Designing an antibody against a Chloroflexota aspartyl protease

The target is an aspartyl protease from Chloroflexota, or possibly one domain of it: MGVTYARGSITGKSGSRPYEFLVDTGATWLSIPPADIGVLELEALGRNAPITTPNGVFYLPLYRADGVLEGVPFSTYLVEAYIPIVGYRLLQDLGFVVDVLEERIALRTEWLGNLP

The starting binder is an antibody Fv: VH: EVQLQESGPSLVKPSQTLSLTCSVTGDSYTIVDYSWIRKFPGNKLEYMGYIDSDGDTGYHPSLKSRISITRDTSKNQYYLQLNSVTTEDTATYYCARGLMEYWGQGTSVTVSS VL: DIVLTQSPATLSVTPGDSVSLSCRASQSVGKSLHWYQQKSHESPRLLIKYASKLASGIPSRFSGSGSGTDFTLSINSVETEDFGMYFCQQNFNNPQTFGGGTKLEIK

Computed backbone of the complex, before any changes:
Amino acid sequence: MGVTYARGSITGKSGSRPYEFLVDTGATWLSIPPADIGVLELEALGRNAPITTPNGVFYLPLYRADGVLEGVPFSTYLVEAYIPIVGYRLLQDLGFVVDVLEERIALRTEWLGNLP
Amino acid sequence: EVQLQESGPSLVKPSQTLSLTCSVTGDSYTIVDYSWIRKFPGNKLEYMGYIDSDGDTGYHPSLKSRISITRDTSKNQYYLQLNSVTTEDTATYYCARGLMEYWGQGTSVTVSS
Amino acid sequence: DIVLTQSPATLSVTPGDSVSLSCRASQSVGKSLHWYQQKSHESPRLLIKYASKLASGIPSRFSGSGSGTDFTLSINSVETEDFGMYFCQQNFNNPQTFGGGTKLEIK
Repeated sequence: MGVTYARGSITGKSGSRPYEFLVDTGATWLSIPPADIGVLELEALGRNAPITTPNGVFYLPLYRADGVLEGVPFSTYLVEAYIPIVGYRLLQDLGFVVDVLEERIALRTEWLGNLP
Repeated sequence: EVQLQESGPSLVKPSQTLSLTCSVTGDSYTIVDYSWIRKFPGNKLEYMGYIDSDGDTGYHPSLKSRISITRDTSKNQYYLQLNSVTTEDTATYYCARGLMEYWGQGTSVTVSS
Repeated sequence: DIVLTQSPATLSVTPGDSVSLSCRASQSVGKSLHWYQQKSHESPRLLIKYASKLASGIPSRFSGSGSGTDFTLSINSVETEDFGMYFCQQNFNNPQTFGGGTKLEIK
């Protein structure tokens, strides 16, 4: 038993960078390390994202980028984090389910279609 | 090399709608916000609102009942409409991109009978 | 609304002086505080983003510091091109707001 990861990429002005995202349905936002925001040359939108914690709310710069998550293209908001994370907002927008037993994500339509 | 330029009337009568255009050239990174800001006589700046790459908007609460920000992606243009203007809306109007690192030149608008 | 109070309103200096401009917020804005310069008949120019990060193309004599409610813009050895208006701005919450400005003028 372990955590679930999902493969993808983020595309910025200077190209694309591959990621193995920690799947965390308790997180709101897609996230990548701060250094990678610089490498990809992502630009801050001009607004901040709220990050809710047990000790209150703090705010981070909000970015937007194109990318791919398990073969599914997206354009979404993201914030900085110590490790790459995919949160519930993108999972819901793309229609993924989290299969905790198999430690993977799948599109809901494909997951249902694979039932015996 | 991103350039922004505001255009529109320099004189508007009270109770009319102010309509301004922001024309953008040199922007290949289209997923940031565009904003409208105005500068009143006396050097007071006011952030009016933004439009994002999905077309969603956020407005200053005091303007929300009479402001509209829209865009035409085929023309690379962003629009401000401000309804029911008064002399208190006399200002220089700017458009800006992203974290406001690119600004237009500004266009002066006087609201007067 | 978060009120940003800049002081002094006017600062008269000789080129070569080092100066500090203050911006105080009515409630915490974390590091979501930015500094702009505006010279006569020009658009505002971003100097400092997120309290302390130098914007692209801005000379290293400009620096920023602070977090929460108390912020400072510093200019080390003012040059003649630096005279003009300076504004702080917060994007912590809606509405975004600007300070009233500090005029940097020649003595």

The Fv sits against a target loop that includes Leu45, Gly46 and Arg47, and against neighbouring strands carrying Asn48, Tyr59, Arg64 and Tyr77. Binder residues take the prefix H: for the heavy chain or L: for the light chain, and target residues take none. Numbering runs sequentially along each chain and follows no antibody scheme. All structures and binding effects here are computed, not measured.

Trial 1 makes three replacements in the starting design: H:R97L, L:S32R and L:Y50R. H:Arg97 forms a salt bridge with Glu43, L:Ser32 hydrogen-bonds to Asn48, and L:Tyr50 rests on Pro61. Predicted affinity decreases sharply, and the starting design stays. The variant cannot be placed reliably. Removing a salt bridge while adding arginines to face an already arginine-rich site may be the cause.

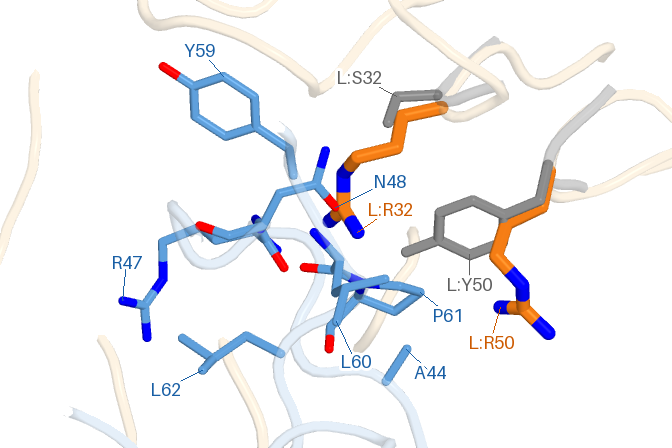
L:S32R and L:Y50R near Arg47, Asn48 and Pro61, with old side chains gray, new ones orange and target residues blue. Only one of the repeated predictions is pictured each time, with dashes for its possible hydrogen bonds; the discussion ignores those that don't recur across predictions.

Trial 2 combines H:I31F, H:S53T and L:N91F. H:Ile31 packs against Arg64 and Ala65, H:Ser53 grazes Arg64, and L:Asn91 makes hydrogen bonds with the Gly46 backbone and Asn48. The variant scores far below the start and is dropped. No dependable binding mode emerges. The two phenyl rings may crowd the interface, though neither is tested alone.

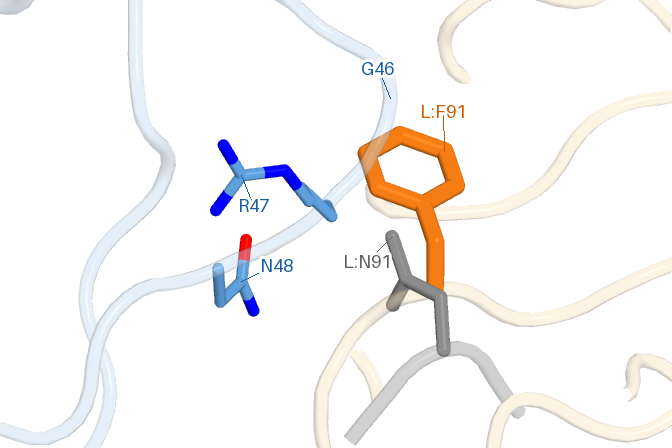
L:N91F beside Gly46, Arg47 and Asn48.

Trial 3 is H:D33K, at an aspartate that lies against Leu45 and pairs with Arg47. The replacement is predicted to be very damaging and is discarded. The model finds no convincing complex, probably because lysine turns attraction to Arg47 into repulsion.

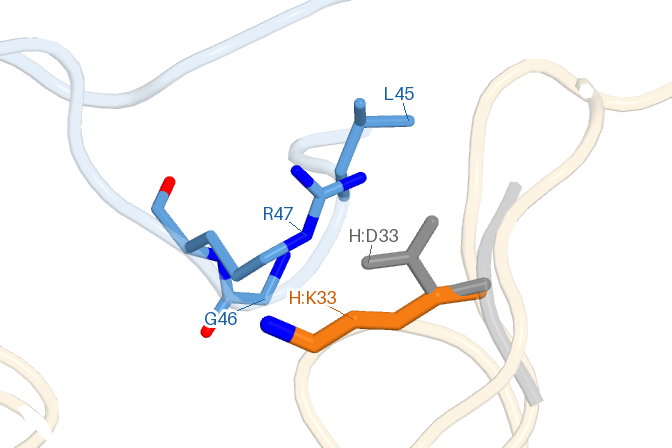
H:D33K with Leu45, Gly46 and Arg47.

In trial 4, H:G98T adds a side chain where glycine only brushes Ala44, Leu45 and Gly46. The modelled interaction gets stronger, making this the running best. Threonine itself hardly touches the loop, but the antibody shifts. H:Tyr29 now meets Arg64 and H:Ile31 reaches Ser75 and Thr76, while packing on Leu45 and the salt bridge from H:Asp54 to Arg64 are lost. The benefit seems to come from this repositioning.

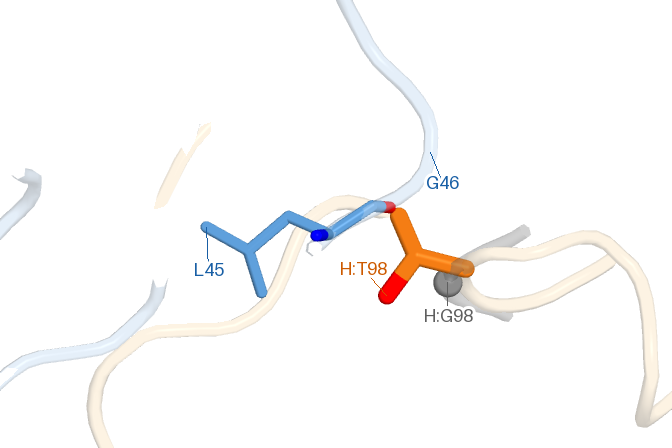
H:G98T next to Leu45 and Gly46.

Trial 5 tests L:Y50L, where the tyrosine now lies on Ala44. This is a poorer predicted binder, so tyrosine stays. Leucine scarcely reaches Ala44, and H:Ile31 loses its packing on Arg64. The longer, flat ring probably fills this space better.

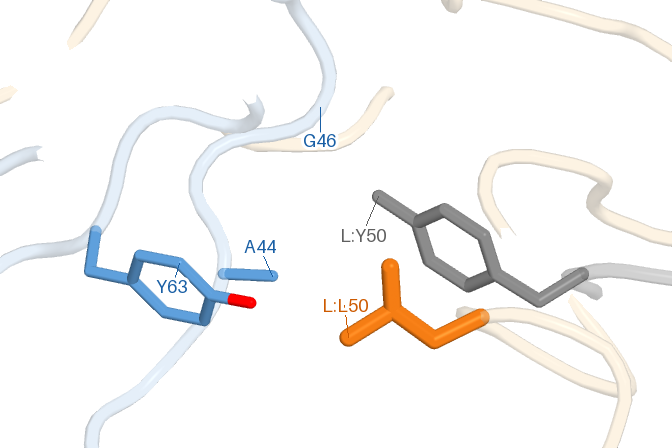
L:Y50L with Ala44, Gly46 and Tyr63.

Trial 6 brings together H:Y29R, H:V32I, H:T98G and L:N94D. H:Tyr29 packs against Arg64, while the others make only glancing contact: H:Val32 with Tyr77, H:Thr98 with Leu45 and Gly46, and L:Asn94 with Tyr59. The set scores far below the running best and is rejected. With no trustworthy model of the complex, the loss cannot be assigned to any one replacement.

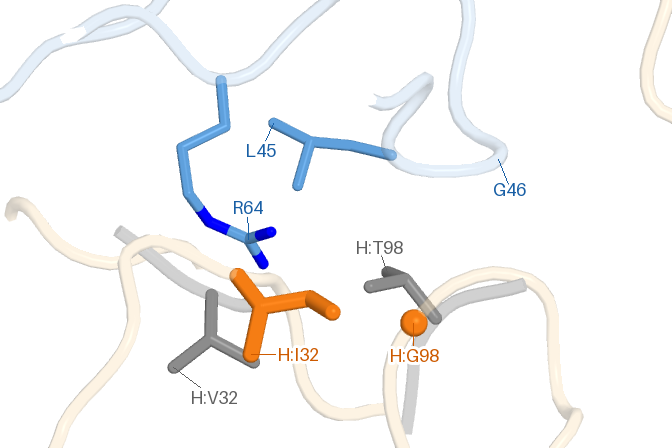
H:T98G and H:V32I near Leu45, Gly46 and Arg64.

Trial 7 takes L:N94D alone, at the asparagine that skims Tyr59. It is predicted to be tolerated, with about no change, and is not adopted. Aspartate settles against Tyr59 and H:Thr98 against Gly46, so added contact need not bring a predicted gain. This replacement alone does not account for trial 6.

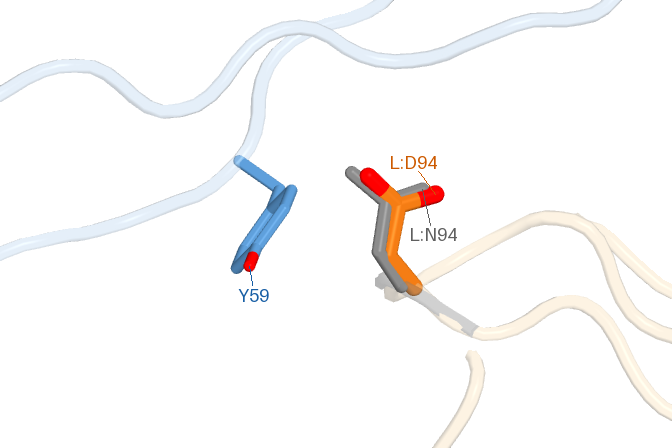
L:N94D beside Tyr59.

Trial 8 is H:D54Y. In the current pose the aspartate packs on and pairs with Arg89, but also lies near the like-charged Asp93. Predicted affinity increases, and the variant becomes the running best. Tyrosine hydrogen-bonds to Thr76 and lies against Tyr77, Arg89 and Asp93, although L:Asn91 loses its bond to Asn48. Broader packing and relief of repulsion plausibly outweigh the lost salt bridge.

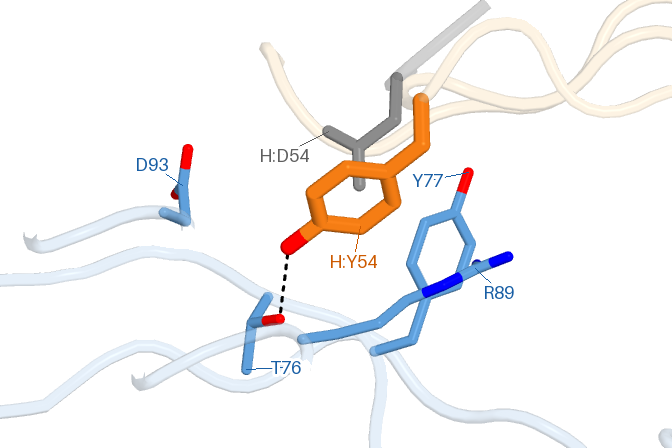
H:D54Y among Thr76, Tyr77, Arg89 and Asp93.

Trial 9 joins H:Y29K, H:L99F and L:F92Y. H:Tyr29 rests on Arg64, H:Leu99 on Gly46, and the backbone of L:Phe92 hydrogen-bonds to Asn48. Together they are predicted to be advantageous, and all are carried forward. H:Phe99 adds a backbone hydrogen bond with Leu45, as H:Thr98 loses one, and L:Tyr92 adds packing on Tyr59. H:Lys29 still lies on Arg64 despite their like charges. The aromatic contacts may help, but the credit belongs to the group.

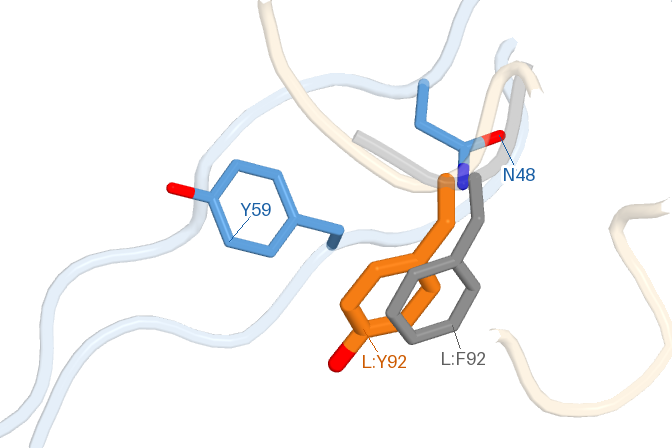
L:F92Y with Asn48 and Tyr59.

Trial 10 tries H:G58A, at a glycine with no lasting target contact. The modelled interaction gets weaker, and glycine is retained. Alanine makes no steady contact either, and H:Asp33 and H:Phe99 actually gain packing, so the contacts do not explain the result.

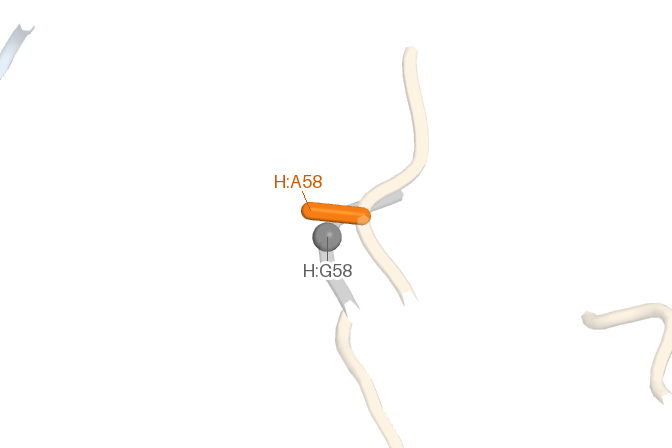
H:G58A, with no target residue close enough to be drawn.

Trial 11 comprises H:S28T, H:G55D and H:T98G. H:Ser28 and H:Gly55 have no consistent target partner, and H:Thr98 just brushes Leu45. The variant scores above the running best and takes its place. The new residues touch no more than the old, though L:Gln96 gains a hydrogen bond to the Gly46 backbone. The cause is unclear, but the threonine that helped in trial 4 is evidently dispensable in this setting.

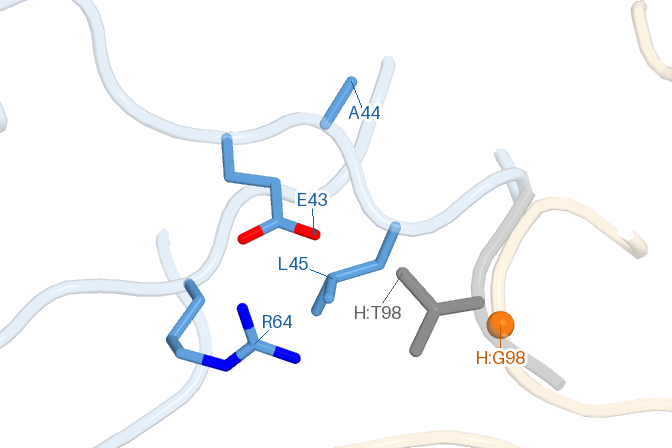
H:T98G near Glu43, Ala44, Leu45 and Arg64.

Trial 12 makes H:I31V, H:D52E, H:F99Y and L:S32G. H:Ile31 packs on Arg64 and Ser75 to Tyr77, with a backbone hydrogen bond to Arg64. H:Asp52 bridges Arg47 and Arg89 while touching Tyr77, H:Phe99 covers Ala44 and Gly46, and L:Ser32 grazes Asn48. The result is a much poorer predicted binder and is set aside. Valine loses the backbone bond, glutamate loses Arg47, glycine leaves Asn48, and L:Tyr92 comes off Tyr59, although H:Tyr99 adds Leu45. Even conservative replacements may upset a closely fitted network.

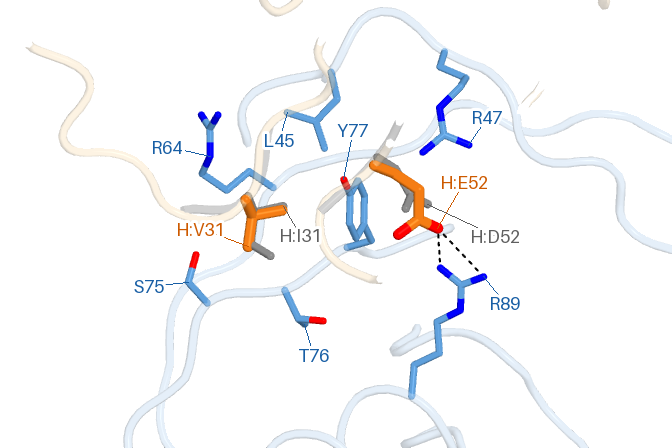
H:I31V and H:D52E with Arg47, Arg64, Ser75, Thr76, Tyr77 and Arg89.

Trial 13 groups H:E101D, L:N91R, L:N94D and L:P95H. Of the old residues, only L:Asn91 steadily engages the target, packing on Gly46 and bonding to its backbone. Predicted affinity increases, and all four enter the running best. L:Arg91 keeps the packing without the bond, and L:Asp94 lightly touches Asn48, Pro50 and Tyr59. H:Ile31 and L:Gln96 also lose hydrogen bonds. Meanwhile H:Arg97 no longer lies close to Arg64, and that eased repulsion may contribute.

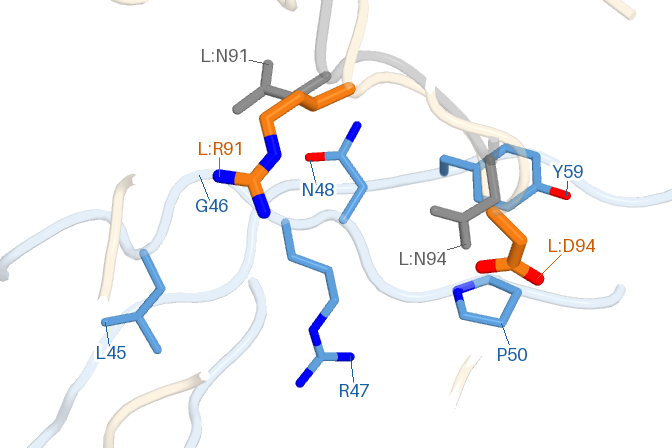
L:N91R and L:N94D near Gly46, Asn48, Pro50 and Tyr59.

Trial 14 is H:Y54N, at the tyrosine that bonds to Thr76 and packs on Tyr77, Arg89 and Asp93. The replacement is predicted to be damaging, so tyrosine remains. Asparagine hydrogen-bonds to Arg89 and Asp93 and packs on Arg89, but gives up Thr76 and Tyr77. Read with trial 8, this suggests that the reach of the ring matters more than small polar contacts.

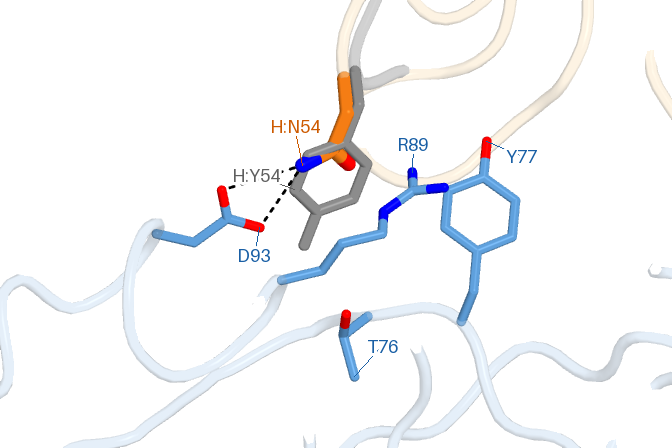
H:Y54N among Thr76, Tyr77, Arg89 and Asp93.

Trial 15 applies H:T30H, H:Y50Q and H:F99Q. H:Thr30 skims Ser75, H:Tyr50 packs on and hydrogen-bonds to Arg47, and H:Phe99 lies across Ala44 to Gly46. The modelled interaction weakens, and none is kept. Histidine packs on Ser75, H:Gln99 bonds to the Ala44 backbone but packs only on Leu45, and the light chain gains some contacts. Arg47, however, loses both its hydrogen bond from position H:50 and its salt bridge with H:Asp52, which may be the larger effect.

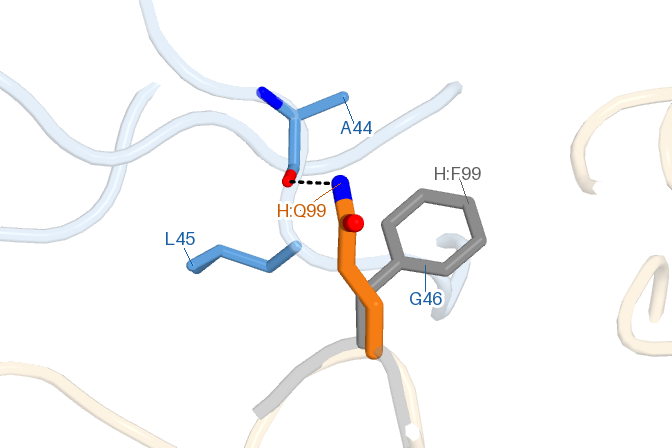
H:F99Q along Ala44, Leu45 and Gly46.

Trial 16 tests H:V32H, where valine has only slight contact with Tyr77. It scores below the running best, which stands. Histidine brushes Glu43, Leu45 and Tyr77, and H:Thr30 takes over from H:Lys29 against Arg64. The larger side chain may disturb its own loop without gaining a firm contact.

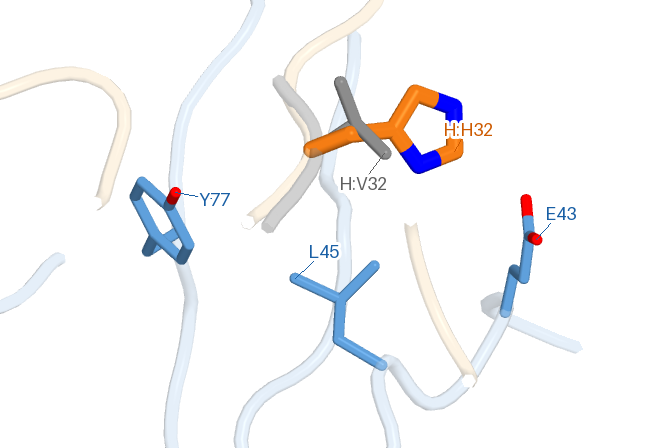
H:V32H with Glu43, Leu45 and Tyr77.

Trial 17 consists of H:G98W, L:Y50F, L:R91N and L:N93D. H:Gly98 grazes Leu45, while L:Tyr50, L:Arg91 and L:Asn93 pack on Ala44, Gly46 and Tyr59 respectively. Predicted affinity decreases greatly, and the set is rejected. Tryptophan and L:Asn91 hydrogen-bond to the loop backbone, and L:Asp93 stays on Tyr59. Yet L:Phe50 hardly reaches Ala44, H:Phe99 leaves it, and L:Ser32 loses its bond to Asn48. The bulky tryptophan may displace its neighbours, though it is not tested alone.

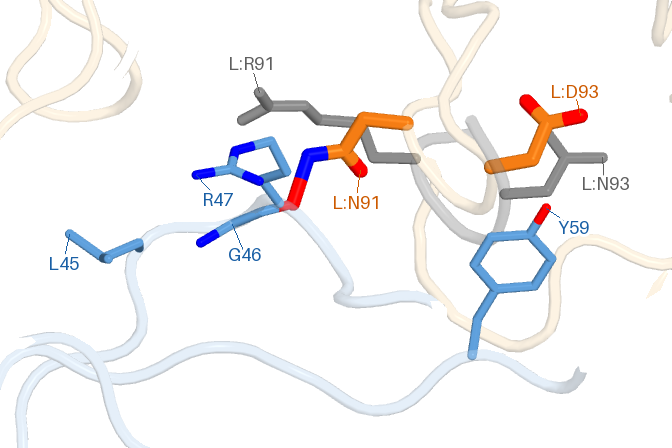
L:R91N and L:N93D near Gly46, Arg47 and Tyr59.

The overall best is the design from trial 13, a far better predicted binder than the start, with a confidently modelled interface. It carries H:S28T, H:Y29K, H:D54Y, H:G55D, H:L99F, H:E101D, L:N91R, L:F92Y, L:N94D and L:P95H.

Its sequence is: VH: EVQLQESGPSLVKPSQTLSLTCSVTGDTKTIVDYSWIRKFPGNKLEYMGYIDSYDDTGYHPSLKSRISITRDTSKNQYYLQLNSVTTEDTATYYCARGFMDYWGQGTSVTVSS VL: DIVLTQSPATLSVTPGDSVSLSCRASQSVGKSLHWYQQKSHESPRLLIKYASKLASGIPSRFSGSGSGTDFTLSINSVETEDFGMYFCQQRYNDHQTFGGGTKLEIK

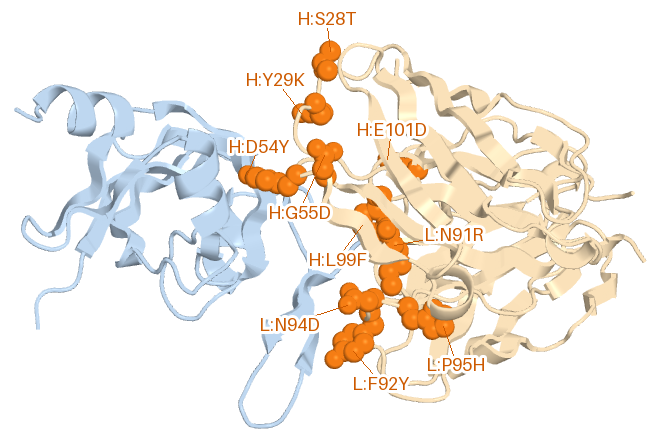
The whole final complex, with the target pale blue, the binder pale orange and side chains that differ from the start as orange spheres.

For this target, the predictions favor acidic side chains facing Arg47 and Arg89, supplied by H:Asp33, H:Asp52 and H:Asp56, with H:Tyr50 also holding Arg47. They favor tyrosine at H:54, spanning Thr76, Tyr77, Arg89 and Asp93, and tyrosine over leucine at L:50 against Ala44. The best model also places hydrophobic H:Ile31 along Arg64 and Ser75 to Tyr77, aromatic H:Phe99 over Ala44 to Gly46, and L:Tyr92 on Tyr59, though these preferences rest on grouped replacements. The predictions argue against lysine at H:33, small polar residues at H:54, histidine at H:32, alanine at H:58 and, less certainly, great bulk at H:98. An extra hydrogen bond is not expected to make up reliably for lost packing or a broken salt bridge to Arg47.